A methionine on an exposed helix, set among hydrophobic side chains and ringed by lysines, marks this site on an OsmC family protein from Bacteroidota. The binder is a nanobody, numbered sequentially rather than by an antibody scheme. Every structure here, and every gain or loss in binding, is computed rather than measured.

Target: MATHTVKTVFNENMSFTSTINGHNVRMDTTPDDGGNDSGPSPKRLMLASLAGCTGIDVVSILNKMKVKFSDFNINIDAALTNEHPKYYNKVKLTYSIKLDAADHAKMEKAVALSQDKYCGVAAMFKAFASLETEIIYLD

Starting design and first lead: EVQLVESGGGLVQPGRSLTLSCAASGSTLSFDFSGWYRQAPGKQRELVAAILYDLTNYADSVKGRFTISRDNAKNSIYLQMNSLRPEDTALYYCARSYGVTFRLDYWGQGTQVTVSS

Binding with Y53D/V100L is predicted to improve. Binder Leu100 keeps valine's contacts with target Ile61 and Tyr118 and reaches Asp57, while giving up Lys64 and a backbone hydrogen bond to Ser60. Binder Asp53 trades tyrosine's hydrogen bonds to target Lys117 and Tyr118 for a salt bridge with Lys109. Either the longer reach or the complementary charge could be responsible, and both swaps carry forward.

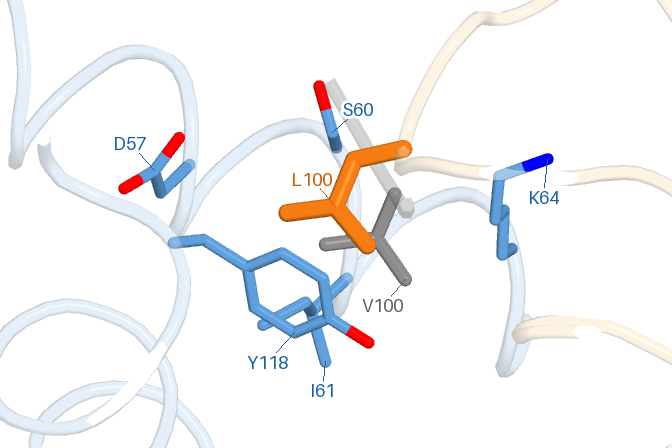
V100L beside target Asp57, Ile61 and Tyr118, with the old side chain gray, the new one orange and target residues blue. Only one of the repeated predictions is pictured each time, with dashes for its possible hydrogen bonds; some don't hold up in repeat predictions, and the text doesn't count them.

A quick pass on N57W/G99R suggests that it hurts modelled binding. Binder Asn57 hydrogen-bonds to the target's Met65 backbone and to Lys106. Tryptophan lies against target Met65 and Lys66 but makes neither bond, a plausible cost. Binder residue 99 only grazes target Lys64, whether glycine or arginine.

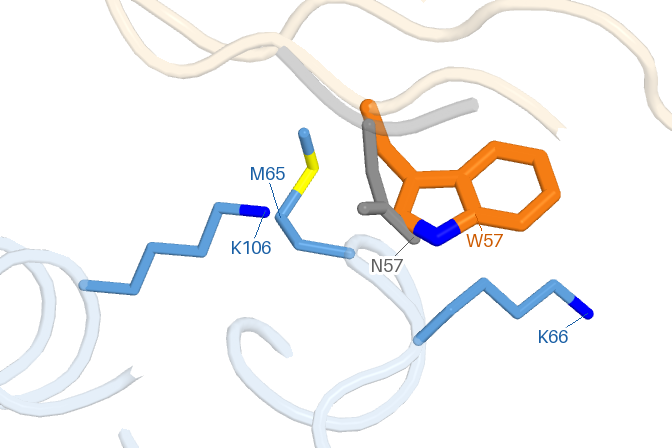
N57W with target Met65, Lys66 and Lys106.

Set against the current lead, the L55F/S97E design is predicted to bind worse. Binder Phe55 retains leucine's contacts and adds target Ile61, while binder Glu97 gains a salt bridge with target Lys64. These apparent gains leave the decline unexplained.

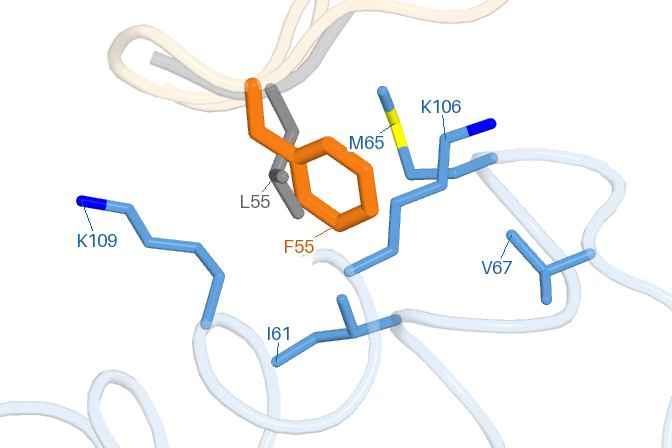
L55F among target Ile61, Met65, Lys106 and Lys109.

With L100K/F102Q, the binder is expected to grip the target less tightly. Binder Lys100 still meets target Asp57 and Tyr118 but loses Ile61, suggesting that a charged tip suits this partly hydrophobic spot poorly. Binder Gln102 touches target Ser60 and Asn63 much as phenylalanine does.

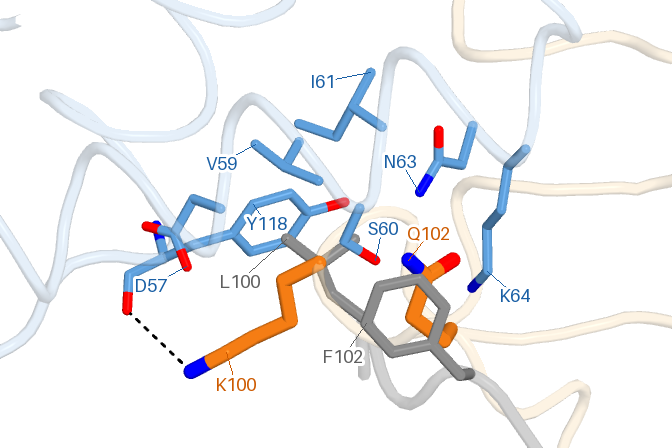
L100K/F102Q near target Asp57, Ser60, Ile61, Asn63 and Tyr118.

In the D53F/T56E/N57I/L100P design, the binder's predicted hold is far weaker. No reliable pose emerges, so there are no new contacts to read. The swaps remove the binder side chains that bond to target Lys109, Lys106 and the Met65 backbone, and proline may distort CDR3, but the blame cannot be divided.

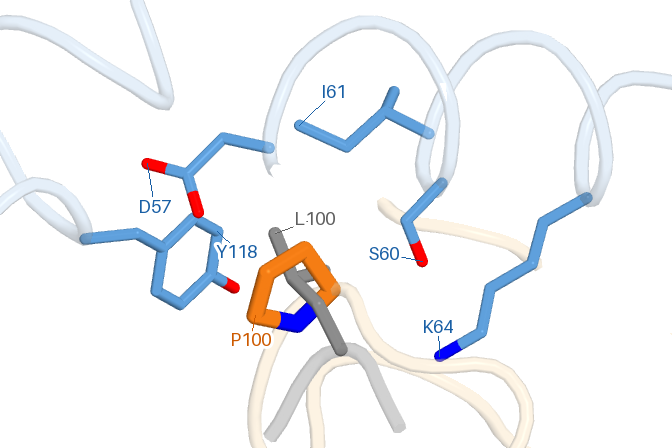
L100P with target Asp57, Ile61 and Tyr118.

Y98R/L100V is a computed regression from the current lead. Binder residue 98 has no lasting contact with the target before or after. Binder Val100 keeps target Ile61 and Tyr118 but drops Asp57, so the shorter side chain may fill the space less well.

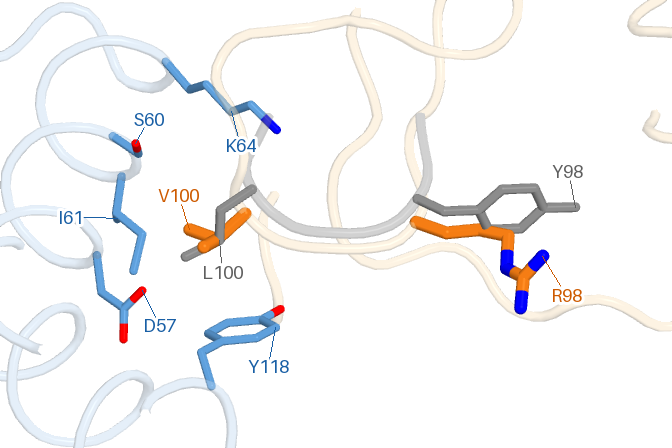
Y98R/L100V with target Asp57, Ile61 and Tyr118.

Modelled binding with L52I/F102E improves. Where binder Leu52 only skims the surface, isoleucine settles against target Ile61 and Met65. Binder Glu102 gives up phenylalanine's contact with target Ser60 and adds a hydrogen bond to Asn63. Closer packing, the new bond or both may outweigh a lost salt bridge between binder Asp32 and target Lys117. This design becomes the current lead.

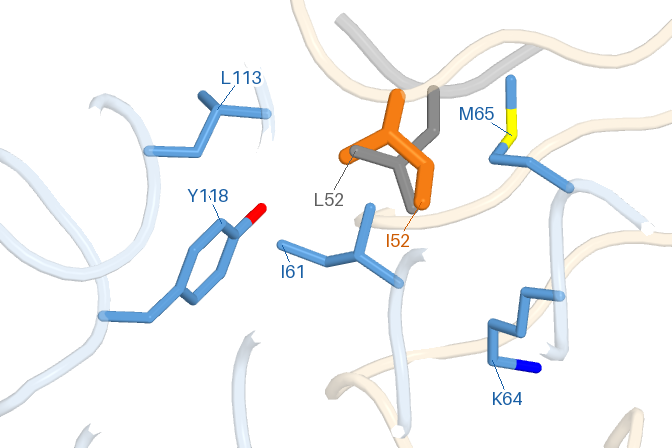
L52I facing target Ile61, Met65, Leu113 and Tyr118.

On a quick pass, I52L/D53Y/L100V/E102D seems to hurt predicted binding. Binder Leu52 touches target Leu113 in place of Met65, and binder Val100 loses target Asp57 and Ser60. Binder Asp102 leaves target Asn63 for a backbone hydrogen bond with Lys64. Binder Tyr53 gains a hydrogen bond to target Lys117, apparently too little to compensate.

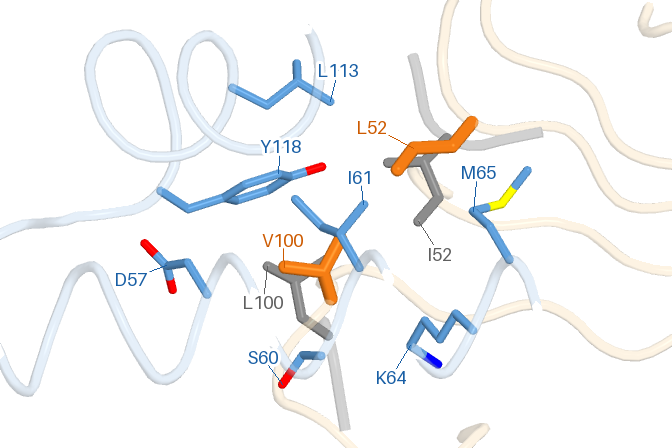
I52L/L100V with target Asp57, Ile61, Met65, Leu113 and Tyr118.

Compared with the current lead, the L100V/E102L design is computed to bind far worse. Binder Leu102 cannot make glutamate's hydrogen bond to target Asn63, and binder Ile52 slips off target Ile61. Binder Val100 keeps all of leucine's partners here, so the contacts only partly explain so large a drop.

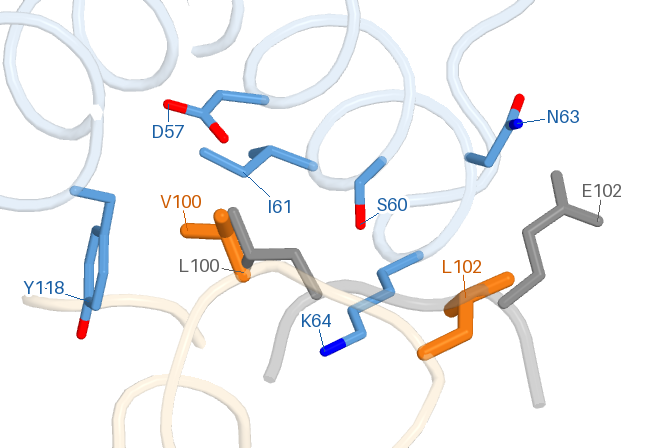
L100V/E102L near target Ser60, Ile61, Asn63 and Tyr118.

With L55I/E102T, the modelled binder appears to hold the target far less tightly. Binder Ile55 loses target Leu113, and binder Thr102 loses target Asn63 without finding another partner. Branching next to the backbone may fit position 55 poorly, though this pair does not isolate that effect.

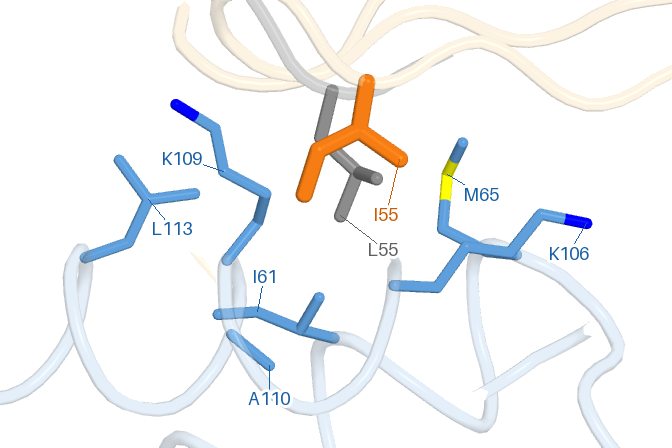
L55I among target Met65, Lys106, Lys109 and Leu113.

In the I52S/L100F design, the binder's computed hold is much weaker. Binder Ser52 keeps target Met65 but no longer reaches Ile61. Binder Phe100 leaves target Asp57 and leans on Ser60 and Lys64, while binder Glu102 parts from target Asn63. Too little hydrophobic bulk at 52 and too much at 100 is one reading.

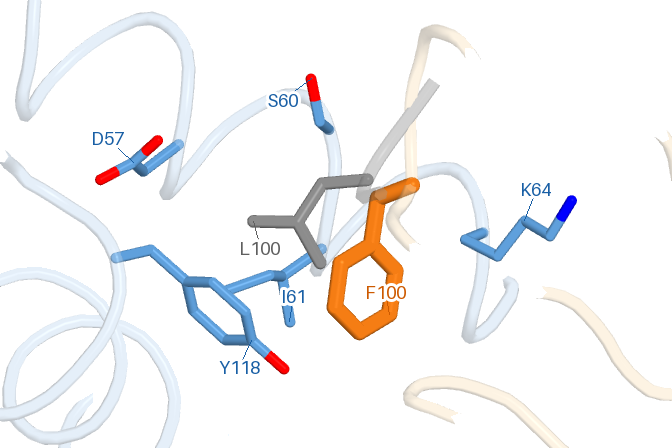
L100F beside target Asp57, Ser60, Ile61, Lys64 and Tyr118.

D54W/L55I is a large predicted step back from the current lead. Binder Trp54 rests on target Lys109 and Leu113 but forfeits aspartate's salt bridge with Lys109. Binder Ile55 exchanges target Lys106 and Leu113 for Ala110. Both the lost charge pair and the altered packing could contribute.

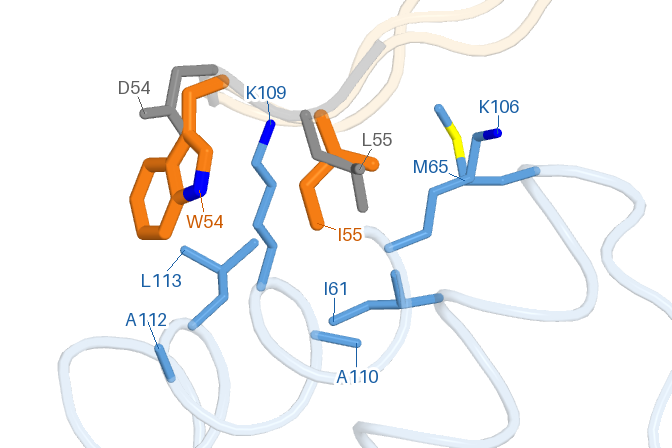
D54W/L55I with target Lys106, Lys109, Ala110 and Leu113.

Binding with F33E/T101F is expected to worsen. Binder Glu33 forms a salt bridge with target Lys64 but loses the ring's contact with Met65. Binder Phe101 trades a backbone hydrogen bond with target Lys64 for packing against the target's Ile56, Asp57 and Ser60. Binder Ala50 and Leu47 also come away from target Met65 and Lys66, so thinner coverage around the methionine may be the cost.

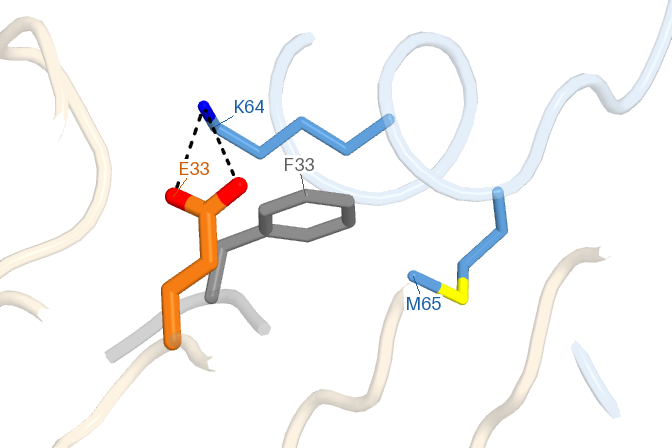
F33E next to target Lys64 and Met65.

A quick pass on I52W/T56I/T101D/E102S suggests that it helps computed binding. Binder Trp52 keeps target Ile61 and Met65, spreads onto Lys64, Leu113 and Tyr118, and hydrogen-bonds to that tyrosine. Binder Asp32 and Asp53 both gain salt bridges with target Lys117. Of the other swapped binder residues, Ile56 stays marginal, Asp101 keeps the backbone bond to target Lys64, and Ser102 lets go of target Asn63. The broad indole ring offers a plausible explanation, but no design tests it alone. All four swaps enter the current lead.

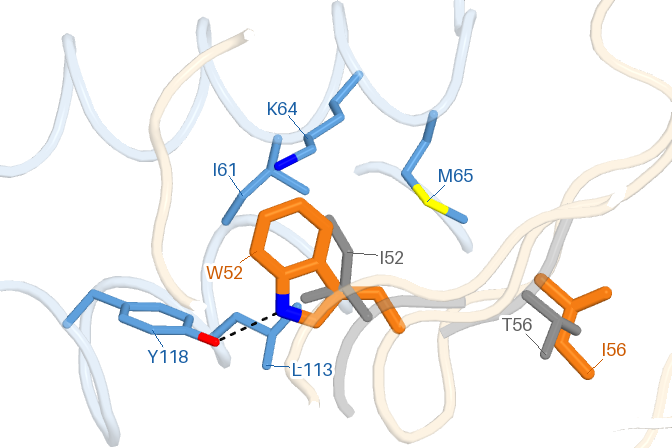
I52W/T56I with target Ile61, Lys64, Met65, Leu113 and Tyr118.

Weighed against the current lead, the W52L/D53F/I56E/L100V design is predicted to bind far worse. Binder Leu52 loses target Lys64 and Tyr118, binder Phe53 cannot form the salt bridge with target Lys117, and binder Val100 touches target Ser60 instead of Asp57. Binder Glu56 remains at the fringe. Lost packing and lost polar bonds probably add up.

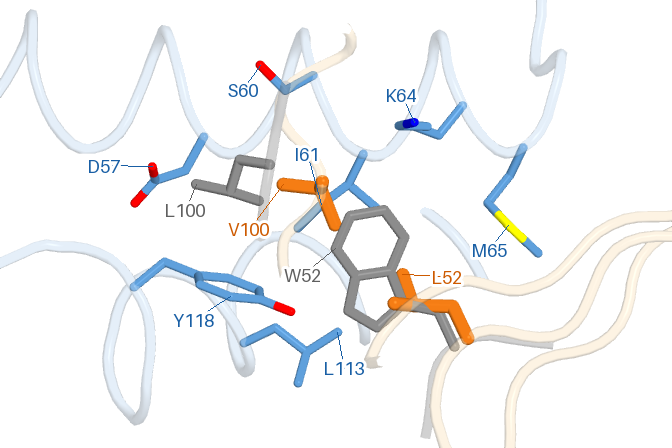
W52L/L100V near target Ile61, Lys64, Met65, Leu113 and Tyr118.

With L55I/L100W, the binder is predicted to attach less tightly. Binder Trp100 abandons target Asp57, Ile61 and Tyr118 and touches only Ser60, as if too large for leucine's place. Binder Ile55 keeps the same partners, while binder Asp53 loses its salt bridge with target Lys117.

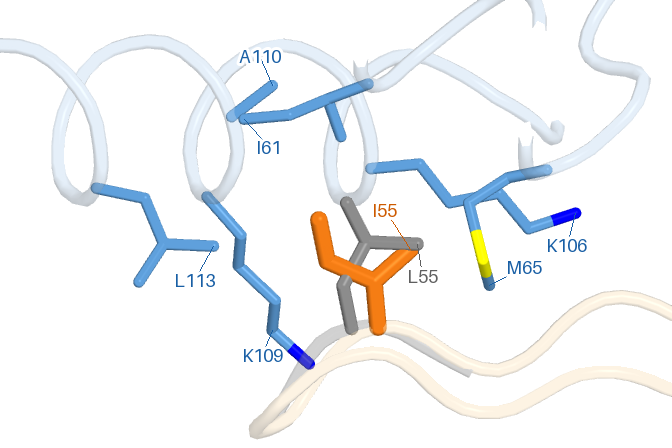
L55I beside target Met65, Lys106, Lys109 and Ala110.

The best design overall carries L52W/Y53D/T56I/V100L/T101D/F102S relative to the start. It is predicted to bind far better than the start, with a confidently modelled interface.

Final sequence: EVQLVESGGGLVQPGRSLTLSCAASGSTLSFDFSGWYRQAPGKQRELVAAIWDDLINYADSVKGRFTISRDNAKNSIYLQMNSLRPEDTALYYCARSYGLDSRLDYWGQGTQVTVSS

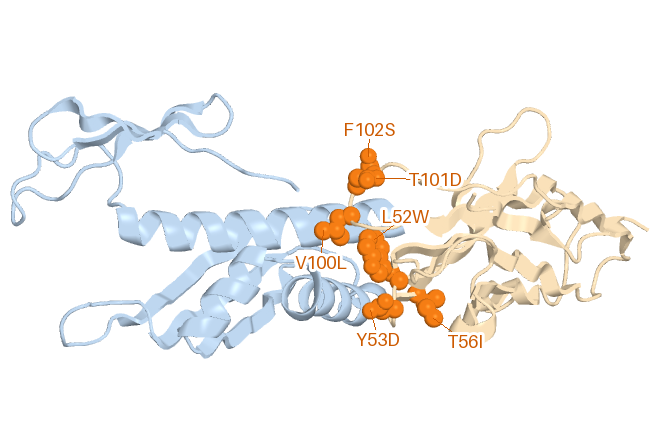
The whole final complex, with the target pale blue, the binder pale orange and side chains that differ from the start as orange spheres.

The predictions favor a binder that covers the target's Ile61, Met65, Leu113 and Tyr118 with well-fitted hydrophobic side chains and meets the surrounding lysines with acidic or polar ones. Because the swaps always come in groups, the preference at each position is an inference. In the binder's central patch, the favored set is a broad aromatic Trp52, Phe33 over target Lys64 and Met65, and leucines at 55 and 100. At the rim, binder Asp32 and Asp53 pair with target Lys117, binder Asp54 meets target Lys109, and binder Asn57 bonds to the target backbone and Lys106. Binder positions 56 and 102 make little direct contact in the best design, and 101 contributes a backbone hydrogen bond.

The predictions disfavor designs with valine, lysine, proline or an aromatic at binder position 100, isoleucine or phenylalanine at 55, serine at 52, or glutamate at 33. They also count against replacing the binder's polar residues at 53, 54 and 57 with bulky hydrophobic ones. A new salt bridge or an added contact is not enough by itself to raise predicted binding.